A methionine on one of the target's helices sits against both the loops and the framework of our starting nanobody. Around it lies a site rich in valines, with a tryptophan, a leucine and two histidines nearby.

The target is a glutaredoxin domain-containing protein from Oxalobacter: MKESIEMYVVEGHEACELACRFLESKGIPFKKIVVGVDMNLAVEMWARSGCHTLPQIFIGYDHVGGLPDLLDMAESGELERRVKAD

Here is the starting nanobody, our binder: QVQLQESGGGLVQAGGSLRLSCAKSGRTFSTIAMGWFRQAPGKEREFVAAISAISGRTNYADSVKGRFTILRDKGMNTAYLQMNSLEPEDTAVYYCAALEFDFEEGEFELFWGQGTQVTVSS

A model of the two together, with the target as the first chain:
């Protein structure tokens, strides 16, 4: 995989769990960043994304968005293209 | 509608100790973390310490590790910052913060207190 995927999540939230399971089911590695275990991470996510919703997904330096955006990217084929780009 | 009120600030000599308290009242969502930030004159607000309401894990800025301890009273929605071995460089307005999360809408908000002054004299 050419670019790294980072996902900001909180434990116990259905949309966060679904997003994680979705990437796992596709065999796509990602870095899980748990908001609320370290308050700095919530502040950083807000600064990075301009959003205060979870999950928030990044591929490299690009902000993908939340679960609906991830699923839309997968449906269009863009997710596969991004993770396999050489 | 979350309100945070700090107390316990004051003037102390270098090497001394203070305990700050932050009482959270009002509720909108679930509190997932509480913490402390500080701002010295002419500087940006900086992180000091936080504690997770979910796991109890703590995190500290490098500059305060070993000297400051964050604690939380889960039943009373209160966070404490025990500050030991205070140095003049610790002089700042200390702000309490609470991170609230709406599990239904998937949103978080960060709430701030009004701040309490800590002054460490040499």
């Amino acid at each position: 995989m050419k670019e790294s995927i980072e996902m900001y999540v909180v434990e116990g939230h259905e949309a966060c769990e679904l997003a994680c399971r979705f990437l796992e089911s596709k065999g796509i590695p990602f870095k899980k960043i748990v908001v609320g275990v370290d308050m700095n991470l919530a502040v950083e996510m807000w600064a990075r994304s301009g959003c205060h919703t979870l999950p928030q997904i990044f591929i490299g330096y690009d902000h993908v968005g939340g679960l609906p955006d991830l699923l839309d990217m997968a449906e269009s084929g863009e997710l596969e293209r991004r993770v396999k780009a050489d | 509608q979350v309100q945070l009120q700090e107390s316990g600030g004051g003037l102390v000599q270098a090497g001394g100790s203070l305990r700050l308290s932050c009482a959270k009242s009002g509720r909108t969502f679930s509190t997932i973390a509480m913490g402390w930030f500080r701002q010295a004159p002419g500087k940006e607000r900086e992180f000091v310490a936080a504690i997770s309401a979910i796991s109890g894990r703590t995190n500290y800025a490098d500059s305060v590790k070993g000297r400051f301890t964050i604690l939380r009273d889960k039943g009373m929605n209160t966070a404490y910052l025990q500050m030991n071995s205070l140095e003049p460089e610790d002089t700042a307005v200390y702000y309490c913060a609470a991170l609230e999360f709406d599990f239904e809408e998937g949103e978080f908000e960060l709430f701030w207190g009004q701040g309490t002054q800590v002054t460490v004299s040499s």

We number each chain sequentially, without an antibody numbering scheme, so that methionine is the target's Met39. Every structure and outcome here is a model's prediction, untested by experiment. Each trial makes substitutions in the best binder so far, which we call the parent.

We begin in CDR3 with F101M, E107Q and F108L. Phe101 rests on the target's Val10, His13 and Leu54, and Glu107 on its His52. Phe108 touches target Ala42, Met45, Trp46, His52 and Leu54, and shares a backbone hydrogen bond with His52.

Swap these in and we get a stronger predicted binder, which becomes the parent. Met101 keeps His13 and Leu54, and Gln107 keeps His52. Leu108 trades the helix contacts for Val10 and Val35, retains Leu54 and adds a second hydrogen bond to His52. It may fit these aliphatic neighbors better, though this trial cannot assign credit.

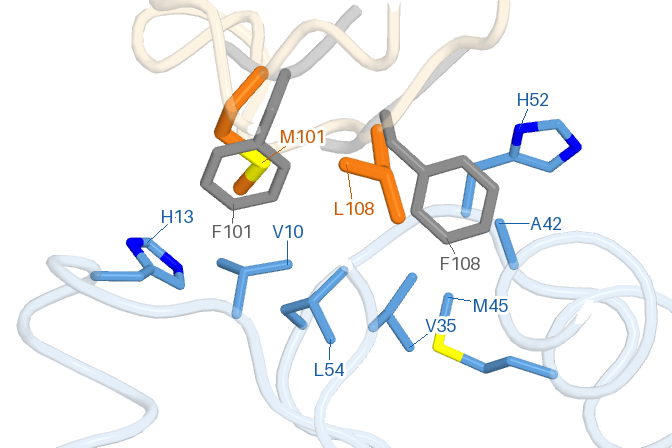
F108L and F101M near target Val10, His13, Val35, His52 and Leu54, with old side chains gray, new ones orange and target residues blue. Throughout, dashed lines are the polar contacts of just the one model drawn; the discussion ignores those that don't recur across predictions.

Next come S55H and L108F. Ser55, in CDR2, only grazes target Glu11, while Leu108 holds the contacts we just saw. What the pair does, basically, is reduce predicted binding. His55 remains peripheral. Phe108 keeps both hydrogen bonds but leaves Val10 for Ala42 and Met45, perhaps a poor exchange.

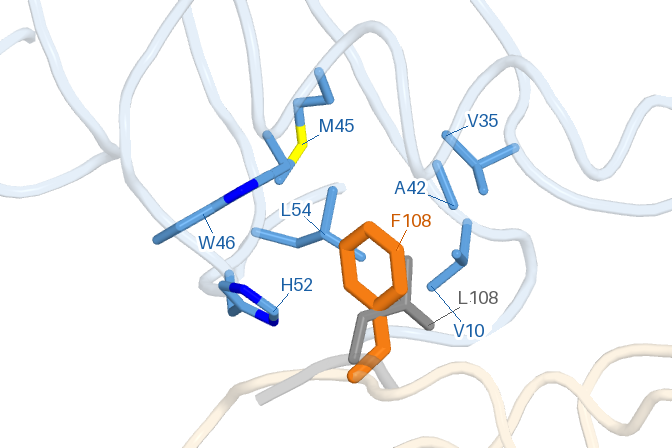
L108F among target Val10, Val35, Ala42, Met45, His52 and Leu54.

Now take I51M, N59F and L108M. In CDR2, Ile51 brushes target Val37, and Asn59 both leans on that valine and hydrogen-bonds to its backbone. Leu108 is anchored at the target's His52. Relative to the parent, this set is predicted to be very detrimental. The binder docks differently: Met51 has no lasting contact, Phe59 lands on target Val43, Glu44 and Ala47, and Met108 touches only Ala42. With everything displaced, we cannot blame one substitution.

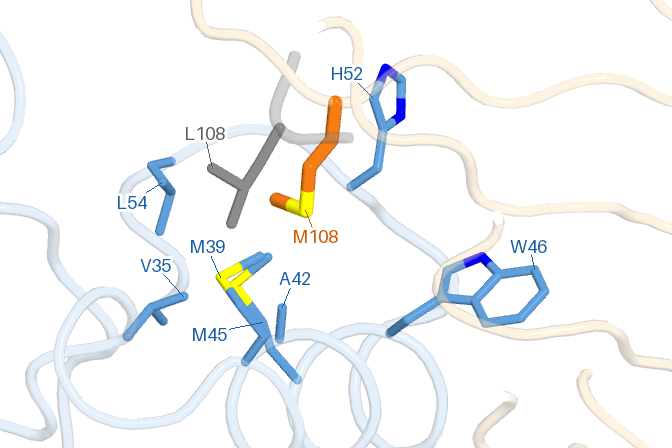
L108M with target Val35, Met39, Ala42, Trp46, His52 and Leu54.

Consider I32F with A97Y. Ile32, in CDR1, touches target Val10, and Ala97, at the base of CDR3, skims target Met39. Put both in and the binder ends up far weaker in the prediction. The model cannot place it with confidence, possibly because one or both rings lack room.

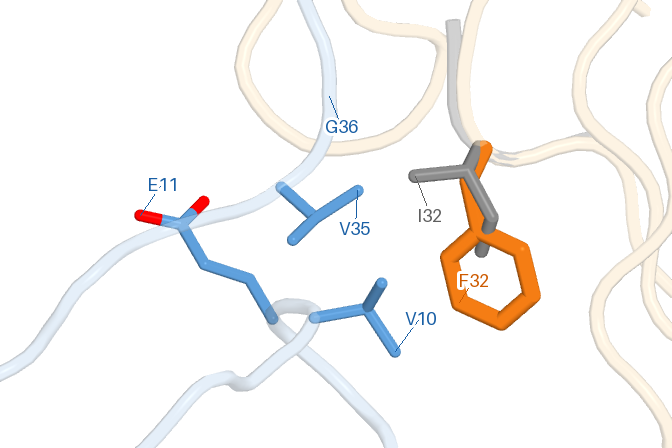
I32F beside target Val10, Glu11, Val35 and Gly36.

Then we have A33S, in CDR1, where the alanine lies against target Gly36. What this does is boost predicted binding, and we carry it forward. Ser33 hydrogen-bonds to the backbone of Gly36. A glycine leaves its backbone accessible, and a small hydroxyl probably takes advantage of that with little added bulk.

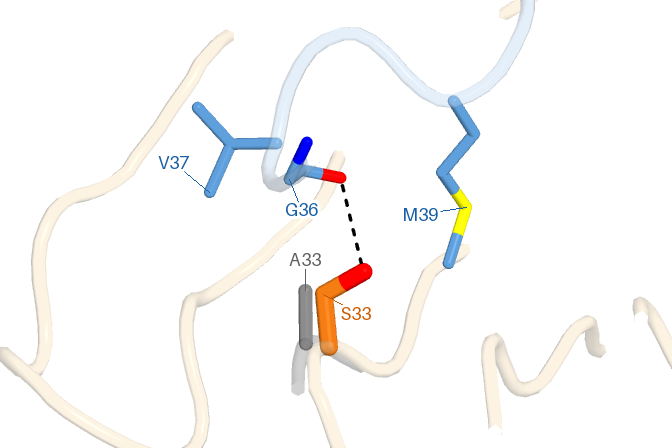
A33S beside target Gly36, Val37 and Met39.

The next trial pairs M34F with G106D. Met34 hardly meets target Met39, and Gly106 lightly brushes target His52, Thr53 and Leu54. The pair is likely neutral for binding, according to the model, so the parent stays. Phe34 remains marginal, and Asp106 forms a hydrogen bond to target His13. That gain may be offset, since the binder's Glu109 loses its bond to His52 and Leu108 loses Val35.

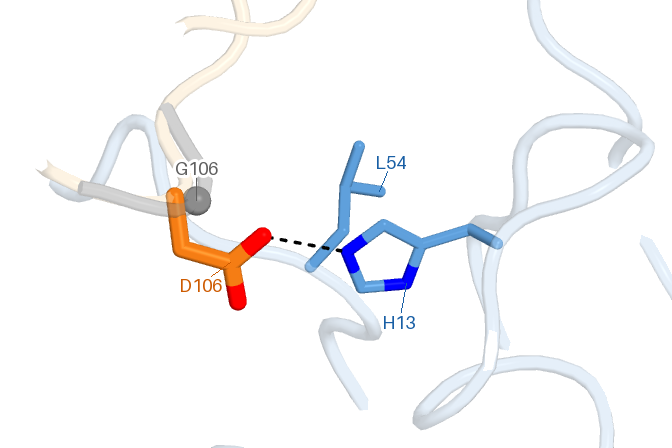
G106D with target His13 and Leu54.

On to S55A and A97S. Ser55 grazes target Glu11, and in this parent Ala97 rests against target Met39. Swap them in and predicted binding is about the same, so we keep neither. Ala55 has no persistent contact and Ser97 only brushes Met39, suggesting that neither original side chain contributes much.

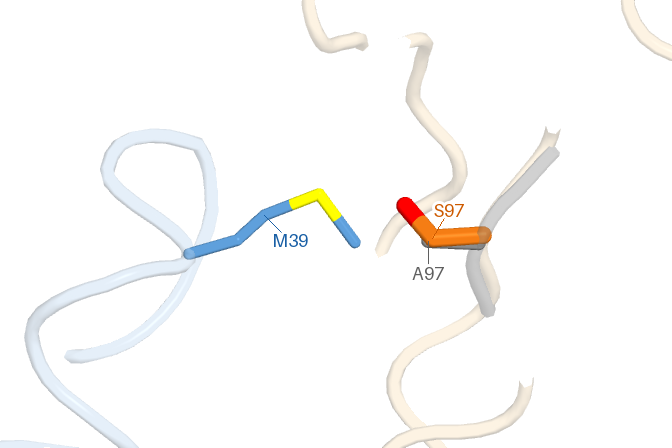
A97S beside target Met39.

Now E105D and L108R. Glu105 just reaches target Thr53, while Leu108 sits among target Val10, Val35 and Leu54. Their effect is to cut predicted binding sharply, and no reliable pose emerges. Burying arginine's charge among hydrocarbon side chains would be costly, although Asp105 may contribute too.

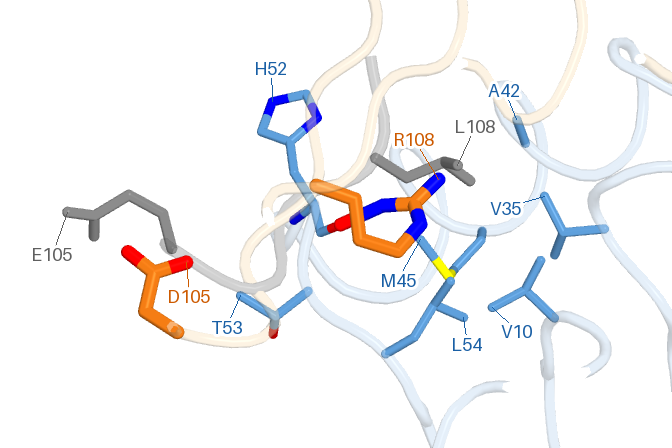
L108R and E105D with target Val10, Val35, His52, Thr53 and Leu54.

Here is L108F alone, replacing the leucine that touches target Val10, Val35 and Leu54 and bonds twice to His52. Against the parent, it is predicted to be detrimental. The ring keeps Val35 and Leu54 and spreads onto Ala42, Met45, Trp46 and His52, but gives up Val10 and one hydrogen bond. This isolates a preference for leucine, probably one of shape: touching more residues need not mean fitting better.

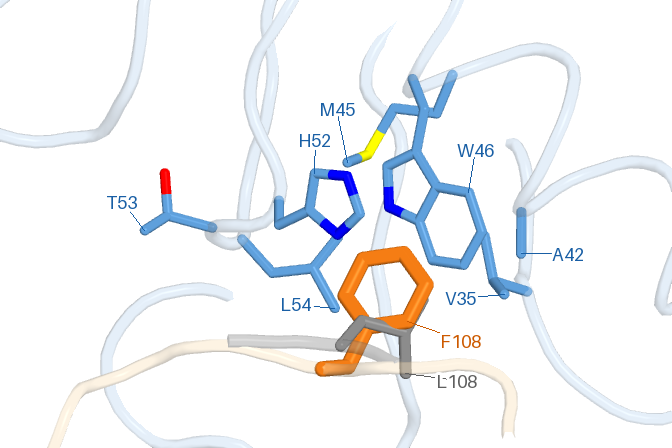
L108F with target Val35, Ala42, Met45, Trp46, His52 and Leu54.

We turn to N59L and L108Y. Asn59 bonds to the backbone of target Val37, and Leu108 occupies its usual hydrophobic patch. Make these substitutions and we have a weaker predicted binder. Leu59 lies on target Val37 and Asp38, without the hydrogen bond. Tyr108 bonds to the backbone of target Ala42 but leaves Val10 and Val35. Like phenylalanine, it leans toward the helix, which may account for part of the loss.

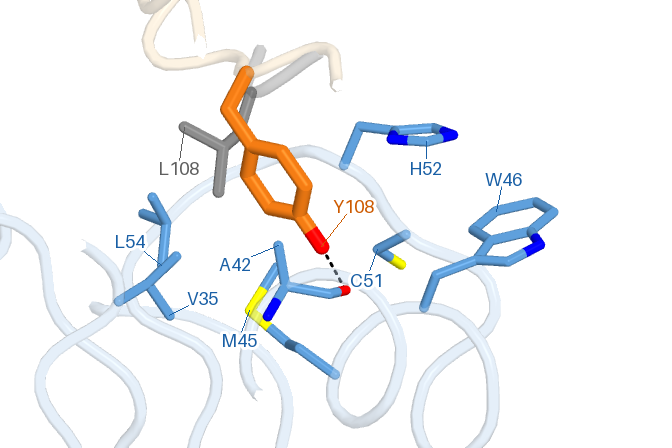
L108Y with target Val35, Ala42, Met45, His52 and Leu54.

Next is L99G, in CDR3, where the leucine presses on target Val35. What it does is greatly reduce predicted binding. Gly99 merely grazes target Met39, and the binder's Ala50 and Asn59 lose, respectively, their contact and hydrogen bond with Val37. Removing the side chain probably leaves a gap and loosens the loop.

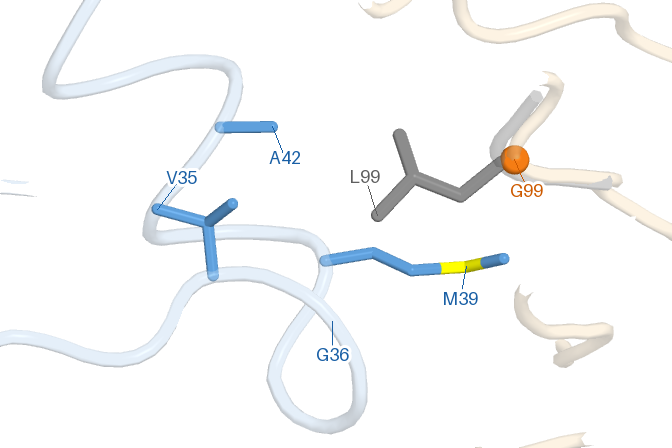
L99G with target Val35, Gly36, Met39 and Ala42.

Take A50Y together with E105H. Ala50, in CDR2, is tucked against target Val37 and Met39, while Glu105 skims target Thr53. The model rates this pair as highly detrimental and finds no trustworthy pose. Crowding by tyrosine is a plausible cause, though we cannot separate it from the histidine.

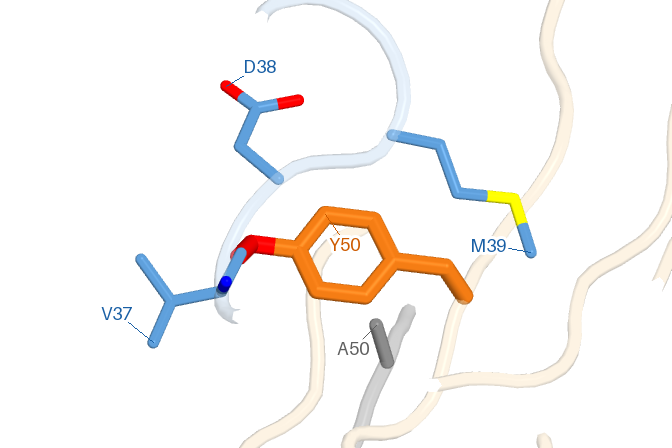
A50Y beside target Val37, Asp38 and Met39.

Then comes Q107S, at a glutamine that leans on target His52. Swap it in and the binder is predicted to bind much like the parent, which we retain. Ser107 still touches His52, and the binder's Gly106 gains a backbone hydrogen bond with target Leu54. The long side chain appears dispensable.

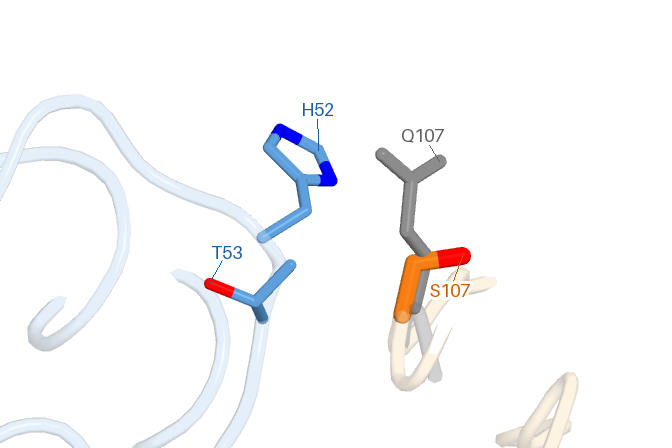
Q107S beside target His52 and Thr53.

Now we combine S52G, I54R and L99V. The binder's Ser52 brushes target Glu11 and Val37, its Ile54 rests on Glu11, and its Leu99 on Val35. Together, these lower predicted binding. Gly52 only grazes Val37, and Arg54 finds no stable partner, despite the opposite charge on Glu11. Val99 touches Met39 instead of Val35. As with glycine, lost reach at 99 may be part of the explanation.

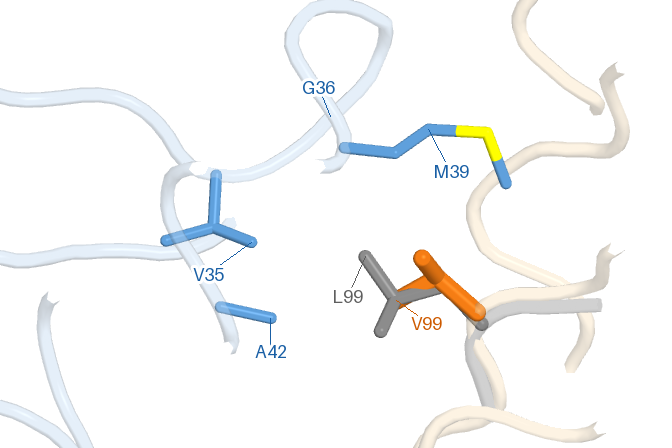
L99V with target Val35, Gly36, Met39 and Ala42.

Consider F29W and N59F. Phe29, in CDR1, has no consistent contact with the target, while Asn59 touches and hydrogen-bonds to target Val37. This pair is likely beneficial for binding, the model says, and it gives us a new parent. Trp29 stays off the target. Phe59 covers Val37 and Asp38, and the binder's Ser33 also gains Val37. Nonpolar packing may repay the lost hydrogen bond, though Trp29 could act indirectly. N59F appeared earlier in a much poorer design, so the accompanying substitutions matter.

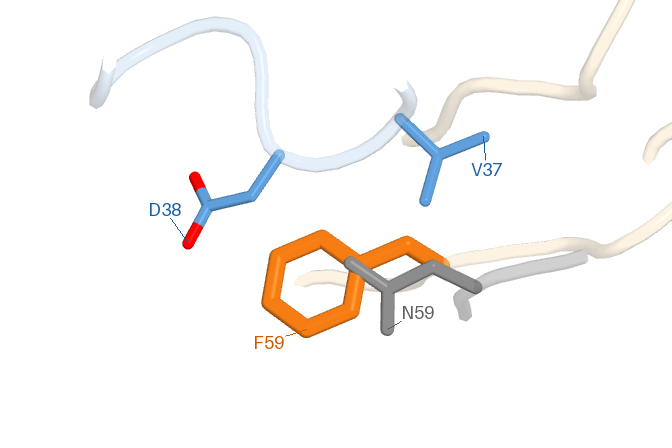
N59F beside target Val37 and Asp38.

Next are S33G and G106P. Ser33 bonds to target Gly36 and touches Val37, and in this parent Gly106 shares a backbone hydrogen bond with target Leu54. Introduce both and the predicted binder is much weaker. The pose shifts, with Gly33 brushing target Val43 and Trp46 and Pro106 meeting Val10. Glycine has no hydroxyl and proline no backbone NH, so either could remove an anchor.

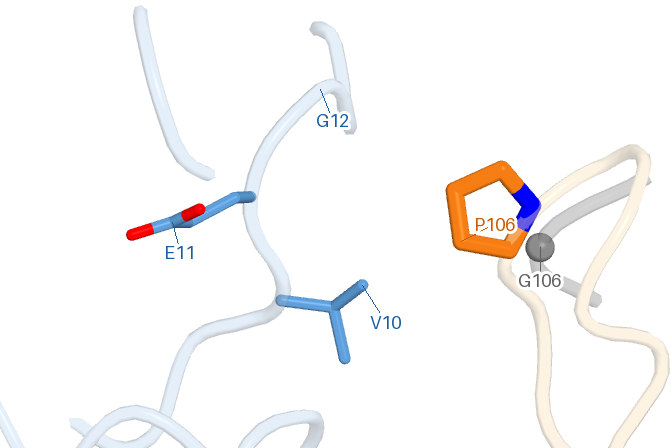
G106P near target Val10, Glu11 and Gly12, with the old binder laid onto the new pose.

Now F59W and L110K. Phe59 lies over target Val37 and Asp38, and Leu110, in CDR3, against target Met39 and Trp46. What these do is reduce predicted binding. Both new residues keep the same partners, but the binder's Phe47 and Ala50 lose Met39. Lysine's charge may suit this greasy surface poorly, or the larger ring may nudge its neighbors.

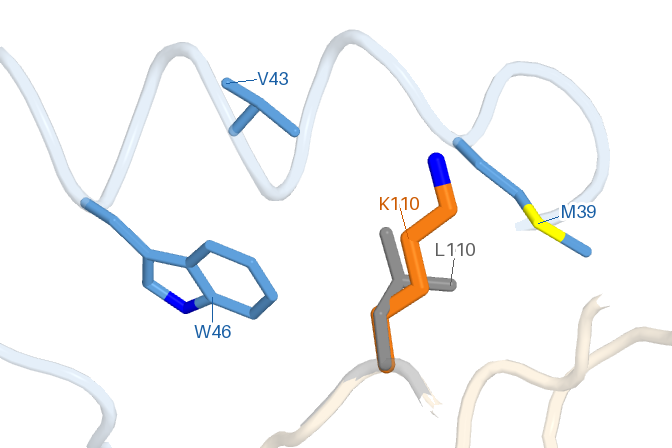
L110K with target Met39, Val43 and Trp46.

We move to A97W and F103L. Ala97 scarcely touches target Met39, while Phe103 rests on target Val10 and His13. Relative to the parent, the pair is predicted to be strongly detrimental. Trp97 reaches Met39, but Phe47 and Ala50 again lose it, and Leu103 has no sustained contact. Crowding at one position and lost aromatic packing at the other could both matter.

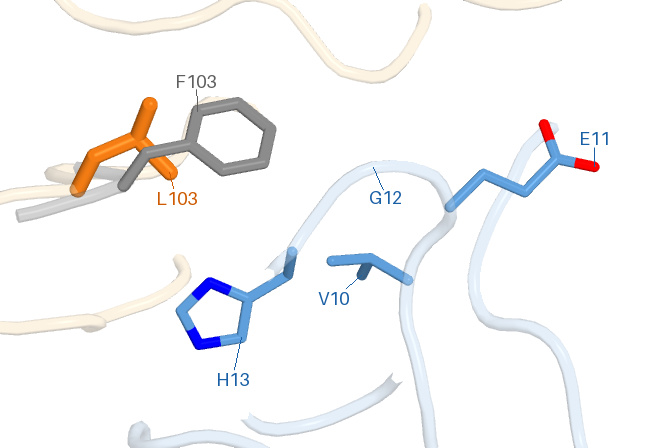
F103L with target Val10, Glu11, Gly12 and His13.

Then we have G35Y and L108N. The binder's Gly35 grazes target Met39, and Leu108 now touches target Val10, Val35, Trp46 and Leu54 while bonding to His52. Swap these in and we get a far weaker predicted binder, with no dependable pose. Tyrosine may crowd the methionine, and asparagine, though close to leucine in size, brings a polar amide into a nonpolar patch.

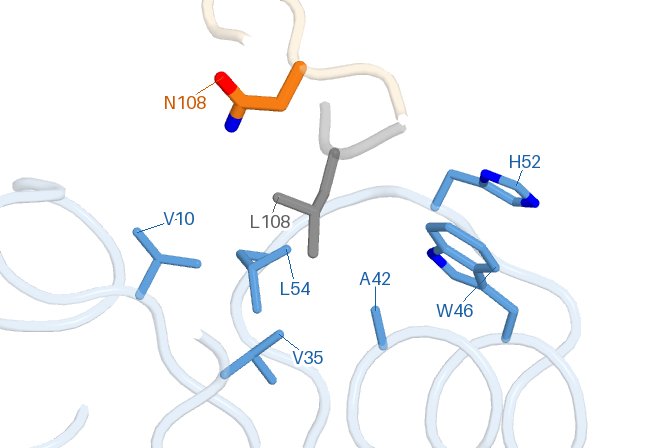
L108N with target Val10, Val35, Trp46, His52 and Leu54, the variant laid onto the earlier design's pose.

The best design overall carries F29W, A33S, N59F, F101M, E107Q and F108L. It is predicted to bind far better than the starting nanobody, with a confidently modelled interface.

Its sequence is: QVQLQESGGGLVQAGGSLRLSCAKSGRTWSTISMGWFRQAPGKEREFVAAISAISGRTFYADSVKGRFTILRDKGMNTAYLQMNSLEPEDTAVYYCAALEMDFEEGQLELFWGQGTQVTVSS

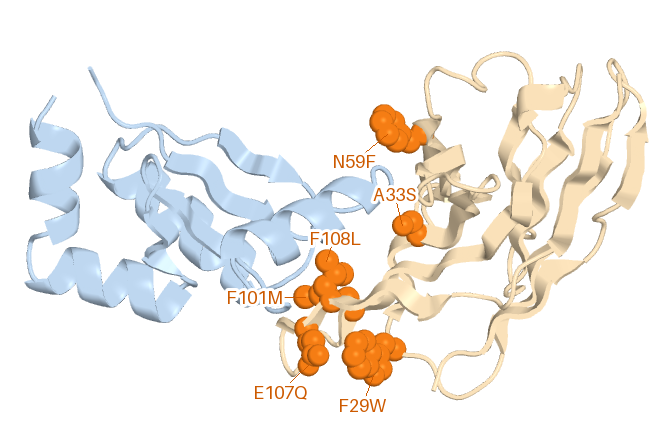
The final complex, with the target pale blue, the binder pale orange and side chains that differ from the start as orange spheres.

So what does this target want? The predictions favor a binder with leucine at 108, fitted among the target's Val10, Val35, Trp46 and Leu54, its backbone bonded to His52. They favor a full-length leucine at 99, near target Val35 and Gly36, and serine at 33 to bond to the Gly36 backbone. Those three preferences rest on single substitutions.

Less directly, the predictions favor phenylalanine at 59 over target Val37, Met101 and Phe103 against target Val10 and His13, and a backbone at 106 able to bond to target Leu54. Around the target's Met39, they favor hydrophobic cover from the binder's Phe37, Phe47 and Leu110, with small residues at 35, 50 and 97. Binder positions 55 and 107 look more forgiving.

Avoid aromatic rings at those small positions and stripping the side chain from 99. Be wary of proline at 106, charge at 110, and aromatic, polar or charged replacements at 108, remembering that most of these were tried only alongside other substitutions.